Nanobody substitutions at the surface of an IS200-like transposase domain

The target is a transposase IS200-like domain-containing protein from Eubacteriales, possibly represented here by a single domain.

Target sequence: MLLDLPQRKLQRLKNYDYSQNGAYFVTICTQKQLQLFGKIENKILVLNNAGRMVLDKFAQIPEFYPNISVDKFVVMPNHLHAILMIQRIRTAQGPFPTMQLSDYIHRFKVLTTKLYIEGVRKDSYPPFDKKVWQKSYHDHIIRNEVEYRKIWEYIAINPLKWELDKYYSE

Starting nanobody (VHH) sequence: QVQLQESGGGLVQAGGSLRLSCAASGNLSSNSIMGWYRQAPGKEREFVAGIQGDLLIYADSVKGRFTISRDNAKNTVYLQMNSLKPEDTAVYYCAAIDFSSRARYWGQGTQVTVSS

Modelled complex:
Amino acid sequence: MLLDLPQRKLQRLKNYDYSQNGAYFVTICTQKQLQLFGKIENKILVLNNAGRMVLDKFAQIPEFYPNISVDKFVVMPNHLHAILMIQRIRTAQGPFPTMQLSDYIHRFKVLTTKLYIEGVRKDSYPPFDKKVWQKSYHDHIIRNEVEYRKIWEYIAINPLKWELDKYYSE
Amino acid sequence: QVQLQESGGGLVQAGGSLRLSCAASGNLSSNSIMGWYRQAPGKEREFVAGIQGDLLIYADSVKGRFTISRDNAKNTVYLQMNSLKPEDTAVYYCAAIDFSSRARYWGQGTQVTVSS
Repeated sequence: MLLDLPQRKLQRLKNYDYSQNGAYFVTICTQKQLQLFGKIENKILVLNNAGRMVLDKFAQIPEFYPNISVDKFVVMPNHLHAILMIQRIRTAQGPFPTMQLSDYIHRFKVLTTKLYIEGVRKDSYPPFDKKVWQKSYHDHIIRNEVEYRKIWEYIAINPLKWELDKYYSE
Repeated sequence: QVQLQESGGGLVQAGGSLRLSCAASGNLSSNSIMGWYRQAPGKEREFVAGIQGDLLIYADSVKGRFTISRDNAKNTVYLQMNSLKPEDTAVYYCAAIDFSSRARYWGQGTQVTVSS
């Protein structure tokens, strides 16, 4: 069953050229899977100040960068999941240089680490162990609409099944 | 285009209650996060509460005092605010994060003032 997507969004998904543009499922985890961002209680997500900062800054990515969109995401207590769509820019002079997925993730990690350090000092963020984020991230190239819909459903259900998540800890 | 219109703000004594409403026009899906941000003078706009599909999301500072709900027939989201504190004083903005439009939509804001 399809989620309640707008009709225009569904048409965009049908026409998206996965061979020329990037579509990625990403998972970005905290160092040692520490539950830095909040908790899930009775299928309700409760974000602390750090989790609110992470949600806000991830949602802002498309506002700062013209070639990327965030089609779906969720902030979990110790990680986030997202679908990121990256469009390549082409001009009469040929392909315009654009940021790669790793550049967007790197900039996000740098910004949120800076804000996290400030938050520990003045906004009661939970302390972290040397790093906020793991060095790497998990990514999976989304190759077609069927795969996109499966991943979309996974992200939508993930908070409701937190106790079954491979990142779960009490 | 999505347009958001807030209502329900005002002045209230500490310990009191207010109910904010946000009517949306245009097409939003259950995959969008629809909810509330607030901005106190001199501070950044911060997330308060939201609904994404069946998932309810709260800032921990308001969990247990604020309740978010949605009436899909009216395309309206509500924020019931109980046990209000002076630190809840802010302009409250209805927000929709529509990932396909690459932007967040904002209402014009409604003032909530909690006097001590």

Numbering is sequential along each chain, without antibody-specific conventions. The site includes the target's strand at Ile44–Leu47, its helix spanning Arg52–Glu63 and a second strand at Ile68–Val74. Initially, the nanobody's CDR2 pairs with the first strand, its CDR3 reaches the second, and its framework Glu46 forms a salt bridge with target Arg52. All structures, and every gain, loss or lack of change in binding, are computed rather than measured.

Each design is compared with the parent, the best design up to that point. Residues belong to the nanobody unless assigned to the target.

1. Leu28Ile/Phe99Leu/Ser100Pro sharply reduces predicted binding. In the parent, Phe99 of CDR3 rests against target Val70, Asp71 and Phe73, while Leu28 and Ser100 have no stable partners. The variant cannot be placed reliably on the target, so contacts offer no explanation. The starting sequence remains the parent.

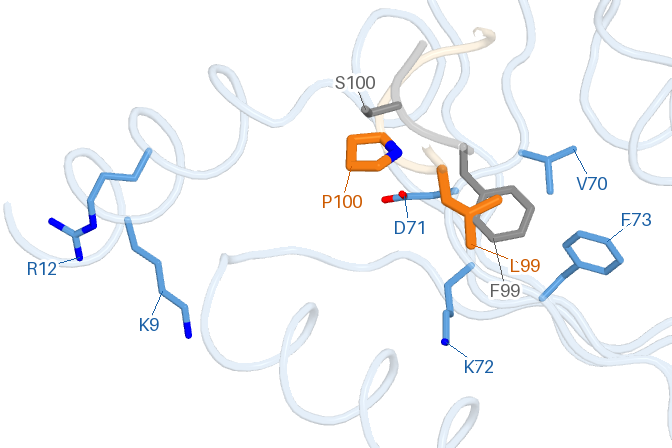
Phe99Leu/Ser100Pro near target Val70, Asp71 and Phe73, with old side chains in gray, new ones in orange and target residues in blue. Each close-up shows one of several predicted models, with close polar atoms joined by dashes; only those that persist from model to model count as bonds in the text.

2. With Leu28Glu/Leu56Phe/Tyr58Gln, predicted affinity falls. Both CDR2 replacements preserve the backbone hydrogen bonds and the contact with target Ile44, and Glu28 only grazes target Arg8. Framework Lys63 now lies near target Lys39, a possible source of repulsion, and glutamine may cover the hydrophobic strand less well than tyrosine. The parent is retained.

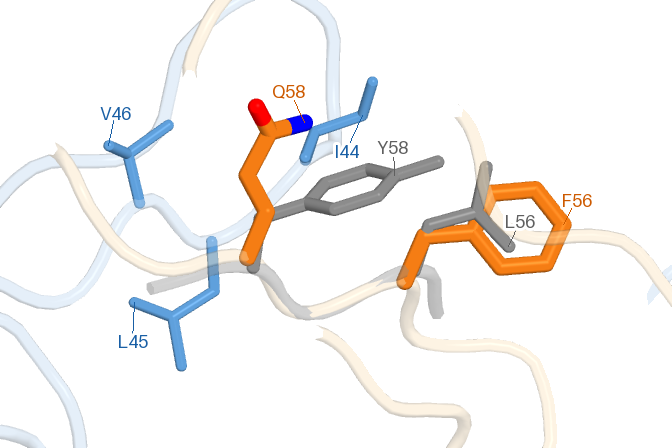
Tyr58Gln/Leu56Phe beside target Ile44, Leu45 and Val46.

3. Leu28Ile/Asn31Asp/Met34Val improves predicted binding. In CDR1, Asn31 contacts only target Trp152, whereas Asp31 also meets target Pro6 and forms salt bridges with target Lys9 and Lys72. Ile28 brushes target Arg8, which now pairs with Asp98, and Val34 makes no lasting contact. A carboxylate plausibly suits this basic patch, although its effect is not isolated. All three substitutions are carried forward.

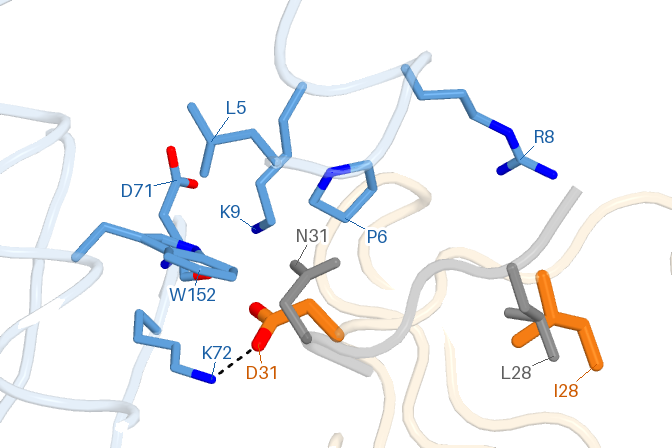
Asn31Asp/Leu28Ile with target Arg8, Lys9, Lys72 and Trp152.

4. Computed binding goes up with Ser32Ala/Ser100Pro/Arg102Lys. Position 32 stays out of contact, and position 100 exchanges target Arg8 for a light touch on target Ser69–Asp71. Of the backbone hydrogen bonds made by Arg102, Lys102 keeps only that to target Pro66. However, Ser101 gains backbone pairing with target Val70, suggesting that proline may hold CDR3 in a suitable shape. This design becomes the parent.

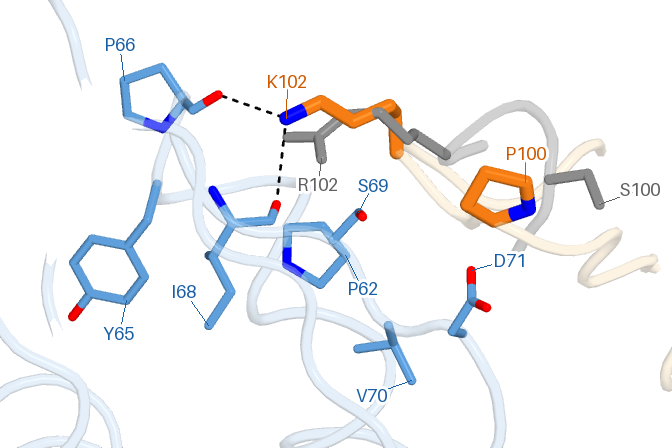
Arg102Lys/Ser100Pro along target Pro62, Pro66 and Ile68–Asp71.

5. Asp31Met/Tyr58Phe causes a large fall in predicted affinity. Met31 loses the hydrogen bond and packing that Asp31 provides at target Trp152 in this parent. Phe58 reproduces the tyrosine's contacts, but Leu56 and Lys63 leave target Ile44, and Ser101 unpairs from target Val70. Losing the polar CDR1 contact is a likely contributor, though the missing tyrosine hydroxyl may also matter. Neither substitution is kept.

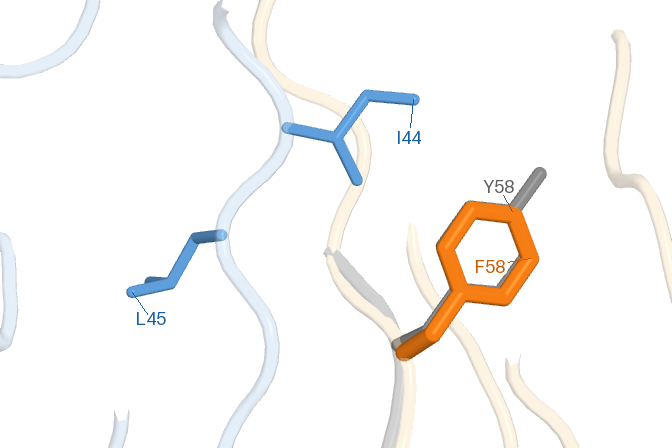
Tyr58Phe next to target Ile44 and Leu45.

6. For Pro100Ile/Lys102Phe, computed binding goes down steeply. Ile100 turns to target Pro6, Arg8 and Lys9, while Phe102 lies against target Ser69 and cannot replace the lysine's hydrogen bond to target Pro66. Hydrogen bonds from Ser101 to target Val70 and from Arg104 to target Glu63 also disappear. The added hydrophobic contact apparently fails to compensate, and the parent stands.

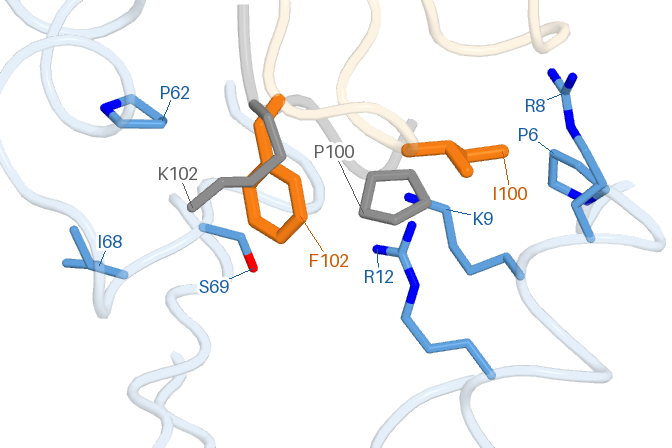
Lys102Phe/Pro100Ile with target Pro6, Arg8, Lys9 and Ser69.

7. Predicted binding is greatly reduced by Tyr58Arg/Lys102Pro/Arg104Leu. Arg58 maintains strand pairing but no longer covers target Ile44. Pro102 trades the hydrogen bond to target Pro66 for contact with target Pro62, and Leu104 forfeits salt bridges to target Asp56 and Glu63. Removing positive charge beside this acidic helix is probably costly, but both loops are disturbed at once. The design is discarded.

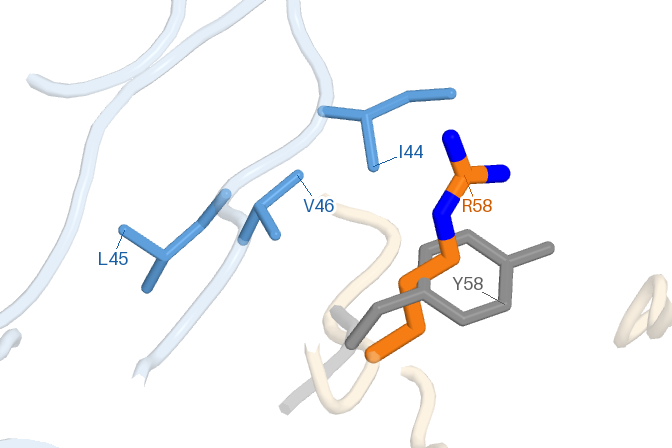
Tyr58Arg alongside target Ile44, Leu45 and Val46.

8. Leu55Met/Leu56Thr/Ser101Phe lowers predicted affinity substantially. In the parent, Leu55 sits against target Leu45 and Pro159, Leu56 against target Ile44, and Ser101 pairs with target Val70. No dependable binding geometry emerges for the variant, leaving the cause unresolved. The parent is unchanged.

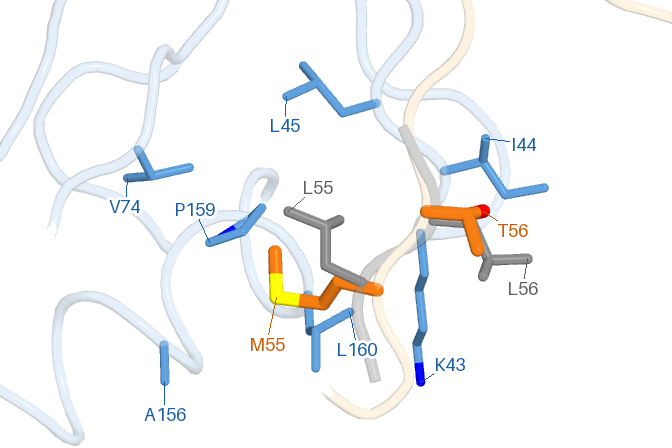
Leu55Met/Leu56Thr, overlaid on the parent's pose, near target Ile44, Leu45 and Pro159.

9. With Asp98Glu/Ser101Arg/Lys102Arg, computed binding goes far down. Position 98 has no stable contact before or after. Arg101 gives up pairing with target Val70 and bonds to the backbone of target Pro66 and Ile68, while Arg102 moves from target Pro66 to Pro62 and Glu63. Phe99 also loses target Lys72. The adjacent arginines may compete for the same stretch of backbone. Nothing is carried forward.

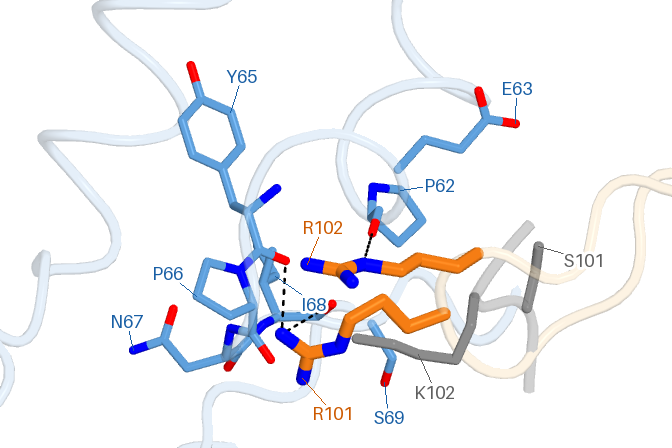
Ser101Arg/Lys102Arg with target Pro62, Glu63, Pro66 and Ile68.

10. Predicted affinity falls markedly with Tyr58Leu/Lys102Met. Leu58 retains the tyrosine's contacts, although Lys63 shifts from target Ile44 toward target Glu41 and the like-charged Lys39. Met102 touches target Ala59, Pro62 and Val70 but lacks the hydrogen bond to target Pro66, and Ser101 again unpairs. As in design 6, a nonpolar residue at 102 may unsettle CDR3. The parent is kept.

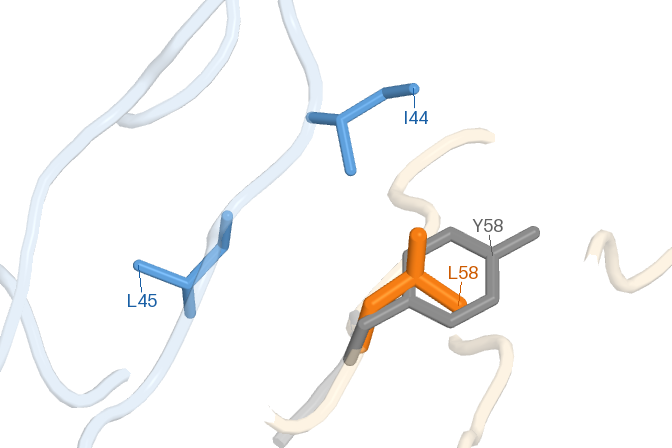
Tyr58Leu beside target Ile44 and Leu45.

11. Phe99Leu/Ser101Arg raises predicted affinity. The pose shifts, and where Phe99 lies along target Val70–Lys72, Leu99 occupies a hydrophobic patch formed by target Ala59, Val70 and Phe73. Arg101 has no persistent partner and Arg104 loses target Asp56, but the Pro100 backbone gains a hydrogen bond to target Arg12 and Asp31 engages target Lys72. Leucine may fit the patch better, though the substitutions are not separated here. This new parent contains every substitution from design 1, which points to a strong dependence on the surrounding sequence.

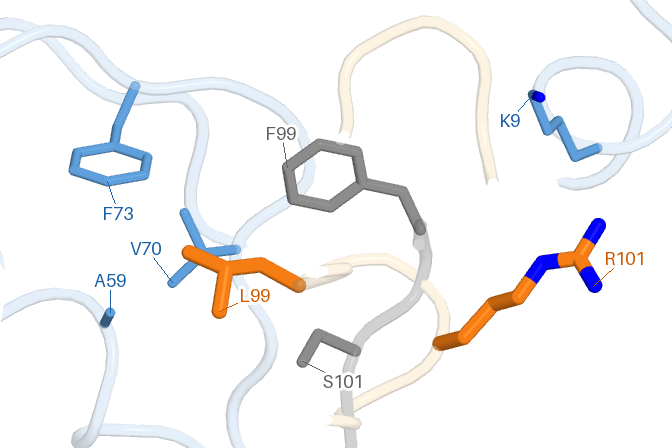
Phe99Leu/Ser101Arg near target Ala59, Val70 and Phe73, with the previous binder overlaid on the new pose.

12. Ser30Ala/Leu99Gln strongly reduces predicted binding. Position 30 remains marginal. Gln99 touches the same residues as leucine and adds a hydrogen bond to the backbone of target Ala59, but Pro100 loses target Arg12 and Lys102 leaves target Ser69. Placing an amide in a nonpolar patch may cost more than the new bond returns. Both substitutions are dropped.

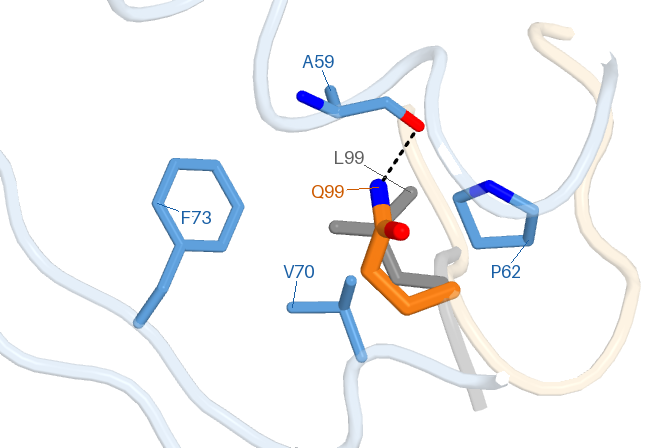
Leu99Gln among target Ala59, Pro62, Val70 and Phe73.

13. Computed binding goes down with Ser30Asp/Gly53Ser/Leu55Val. Asp30 loses the serine's faint contacts, and the shorter Val55 keeps target Pro159 but exchanges target Leu45 for Leu160. Ser53 forms a new hydrogen bond to target Lys72 while Asp31 loses its salt bridge there, possibly through competition. The bond from Pro100 to target Arg12 is also absent. The parent is retained.

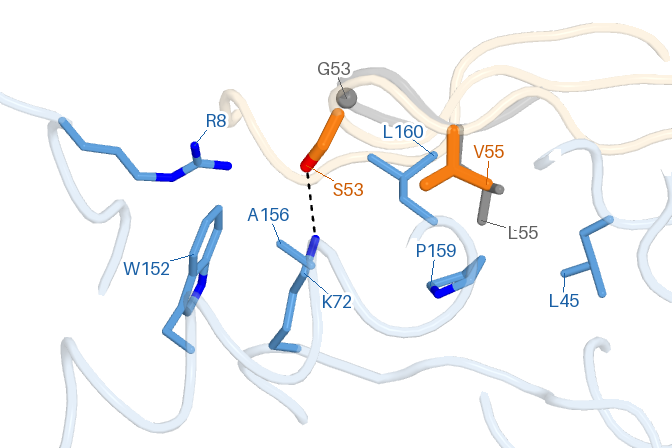
Leu55Val/Gly53Ser with target Leu45, Lys72, Pro159 and Leu160.

14. Ser29Thr/Leu56Ala brings a steep drop in predicted affinity. Neither residue at 29 holds a target contact. Ala56 loses both the packing on target Ile44 and the backbone pairing with target Leu45, the pose moves, and Pro100 releases target Arg12. The leucine side chain probably helps keep CDR2 seated. The design is not adopted.

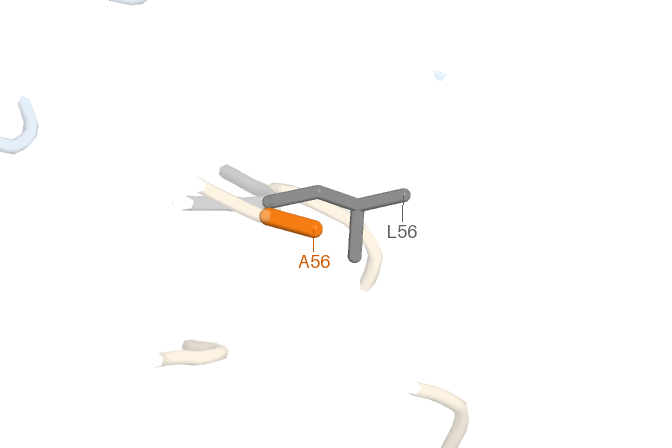
Leu56Ala, with the previous binder overlaid on the new pose and no target residue near enough to draw.

15. Predicted binding is reduced by Asp31Asn/Pro100Arg. Asn31 still contacts target Lys72 and Trp152, but hydrogen bonds to Lys72 and the target Asp71 backbone replace the salt bridge. Arg100 gains a salt bridge with target Asp71 and a hydrogen bond to target Tyr148, while losing the bond to target Arg12. Charge at 31 and rigidity at 100 may be worth more than these additions. The parent stands.

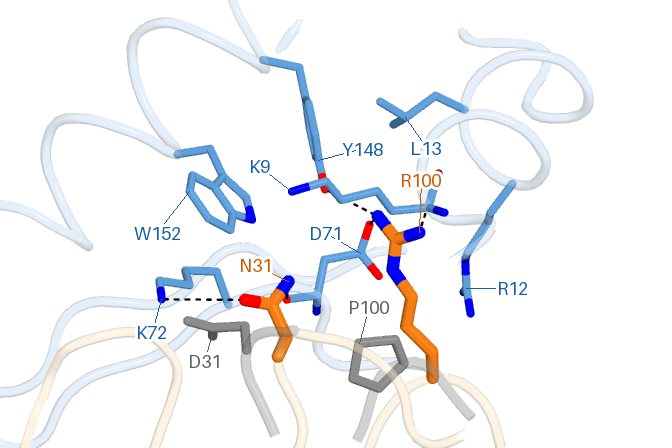
Pro100Arg/Asp31Asn with target Arg12, Asp71, Lys72, Tyr148 and Trp152.

Design 11 is the best overall, with a confidently modelled interface and greatly improved predicted binding relative to the start. It carries Leu28Ile/Asn31Asp/Ser32Ala/Met34Val/Phe99Leu/Ser100Pro/Ser101Arg/Arg102Lys.

Final sequence: QVQLQESGGGLVQAGGSLRLSCAASGNISSDAIVGWYRQAPGKEREFVAGIQGDLLIYADSVKGRFTISRDNAKNTVYLQMNSLKPEDTAVYYCAAIDLPRKARYWGQGTQVTVSS

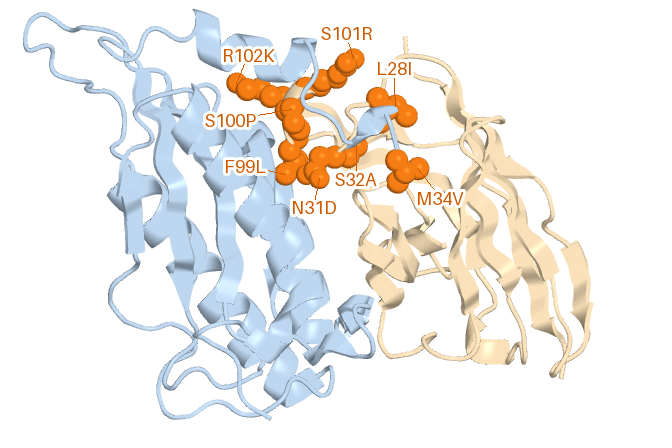
The final complex, with the target in pale blue, the nanobody in pale orange and side chains that differ from the start as orange spheres.

Because substitutions are only tested in combination, preferences at single positions are inferences. The predictions favor an intact CDR2 paired with target Leu45 and Leu47, with Leu55, Leu56, Ile57 and Tyr58 supplying hydrophobic cover. Framework Glu46, Phe47 and Asp60 support it at target Arg52 and Leu47. In CDR1, they favor an acidic residue at 31, beside target Lys72 and Trp152. In CDR3, they favor leucine at 99 in the target's Ala59/Val70/Phe73 patch, proline at 100, lysine at 102 to bond with the target Pro66 backbone, and arginine at 104 opposite target Glu63. Changes to avoid, by the same predictions, are shortening the CDR2 leucines, replacing Tyr58, neutralizing position 31, making position 99 polar, and placing nonpolar residues at 102 or 104.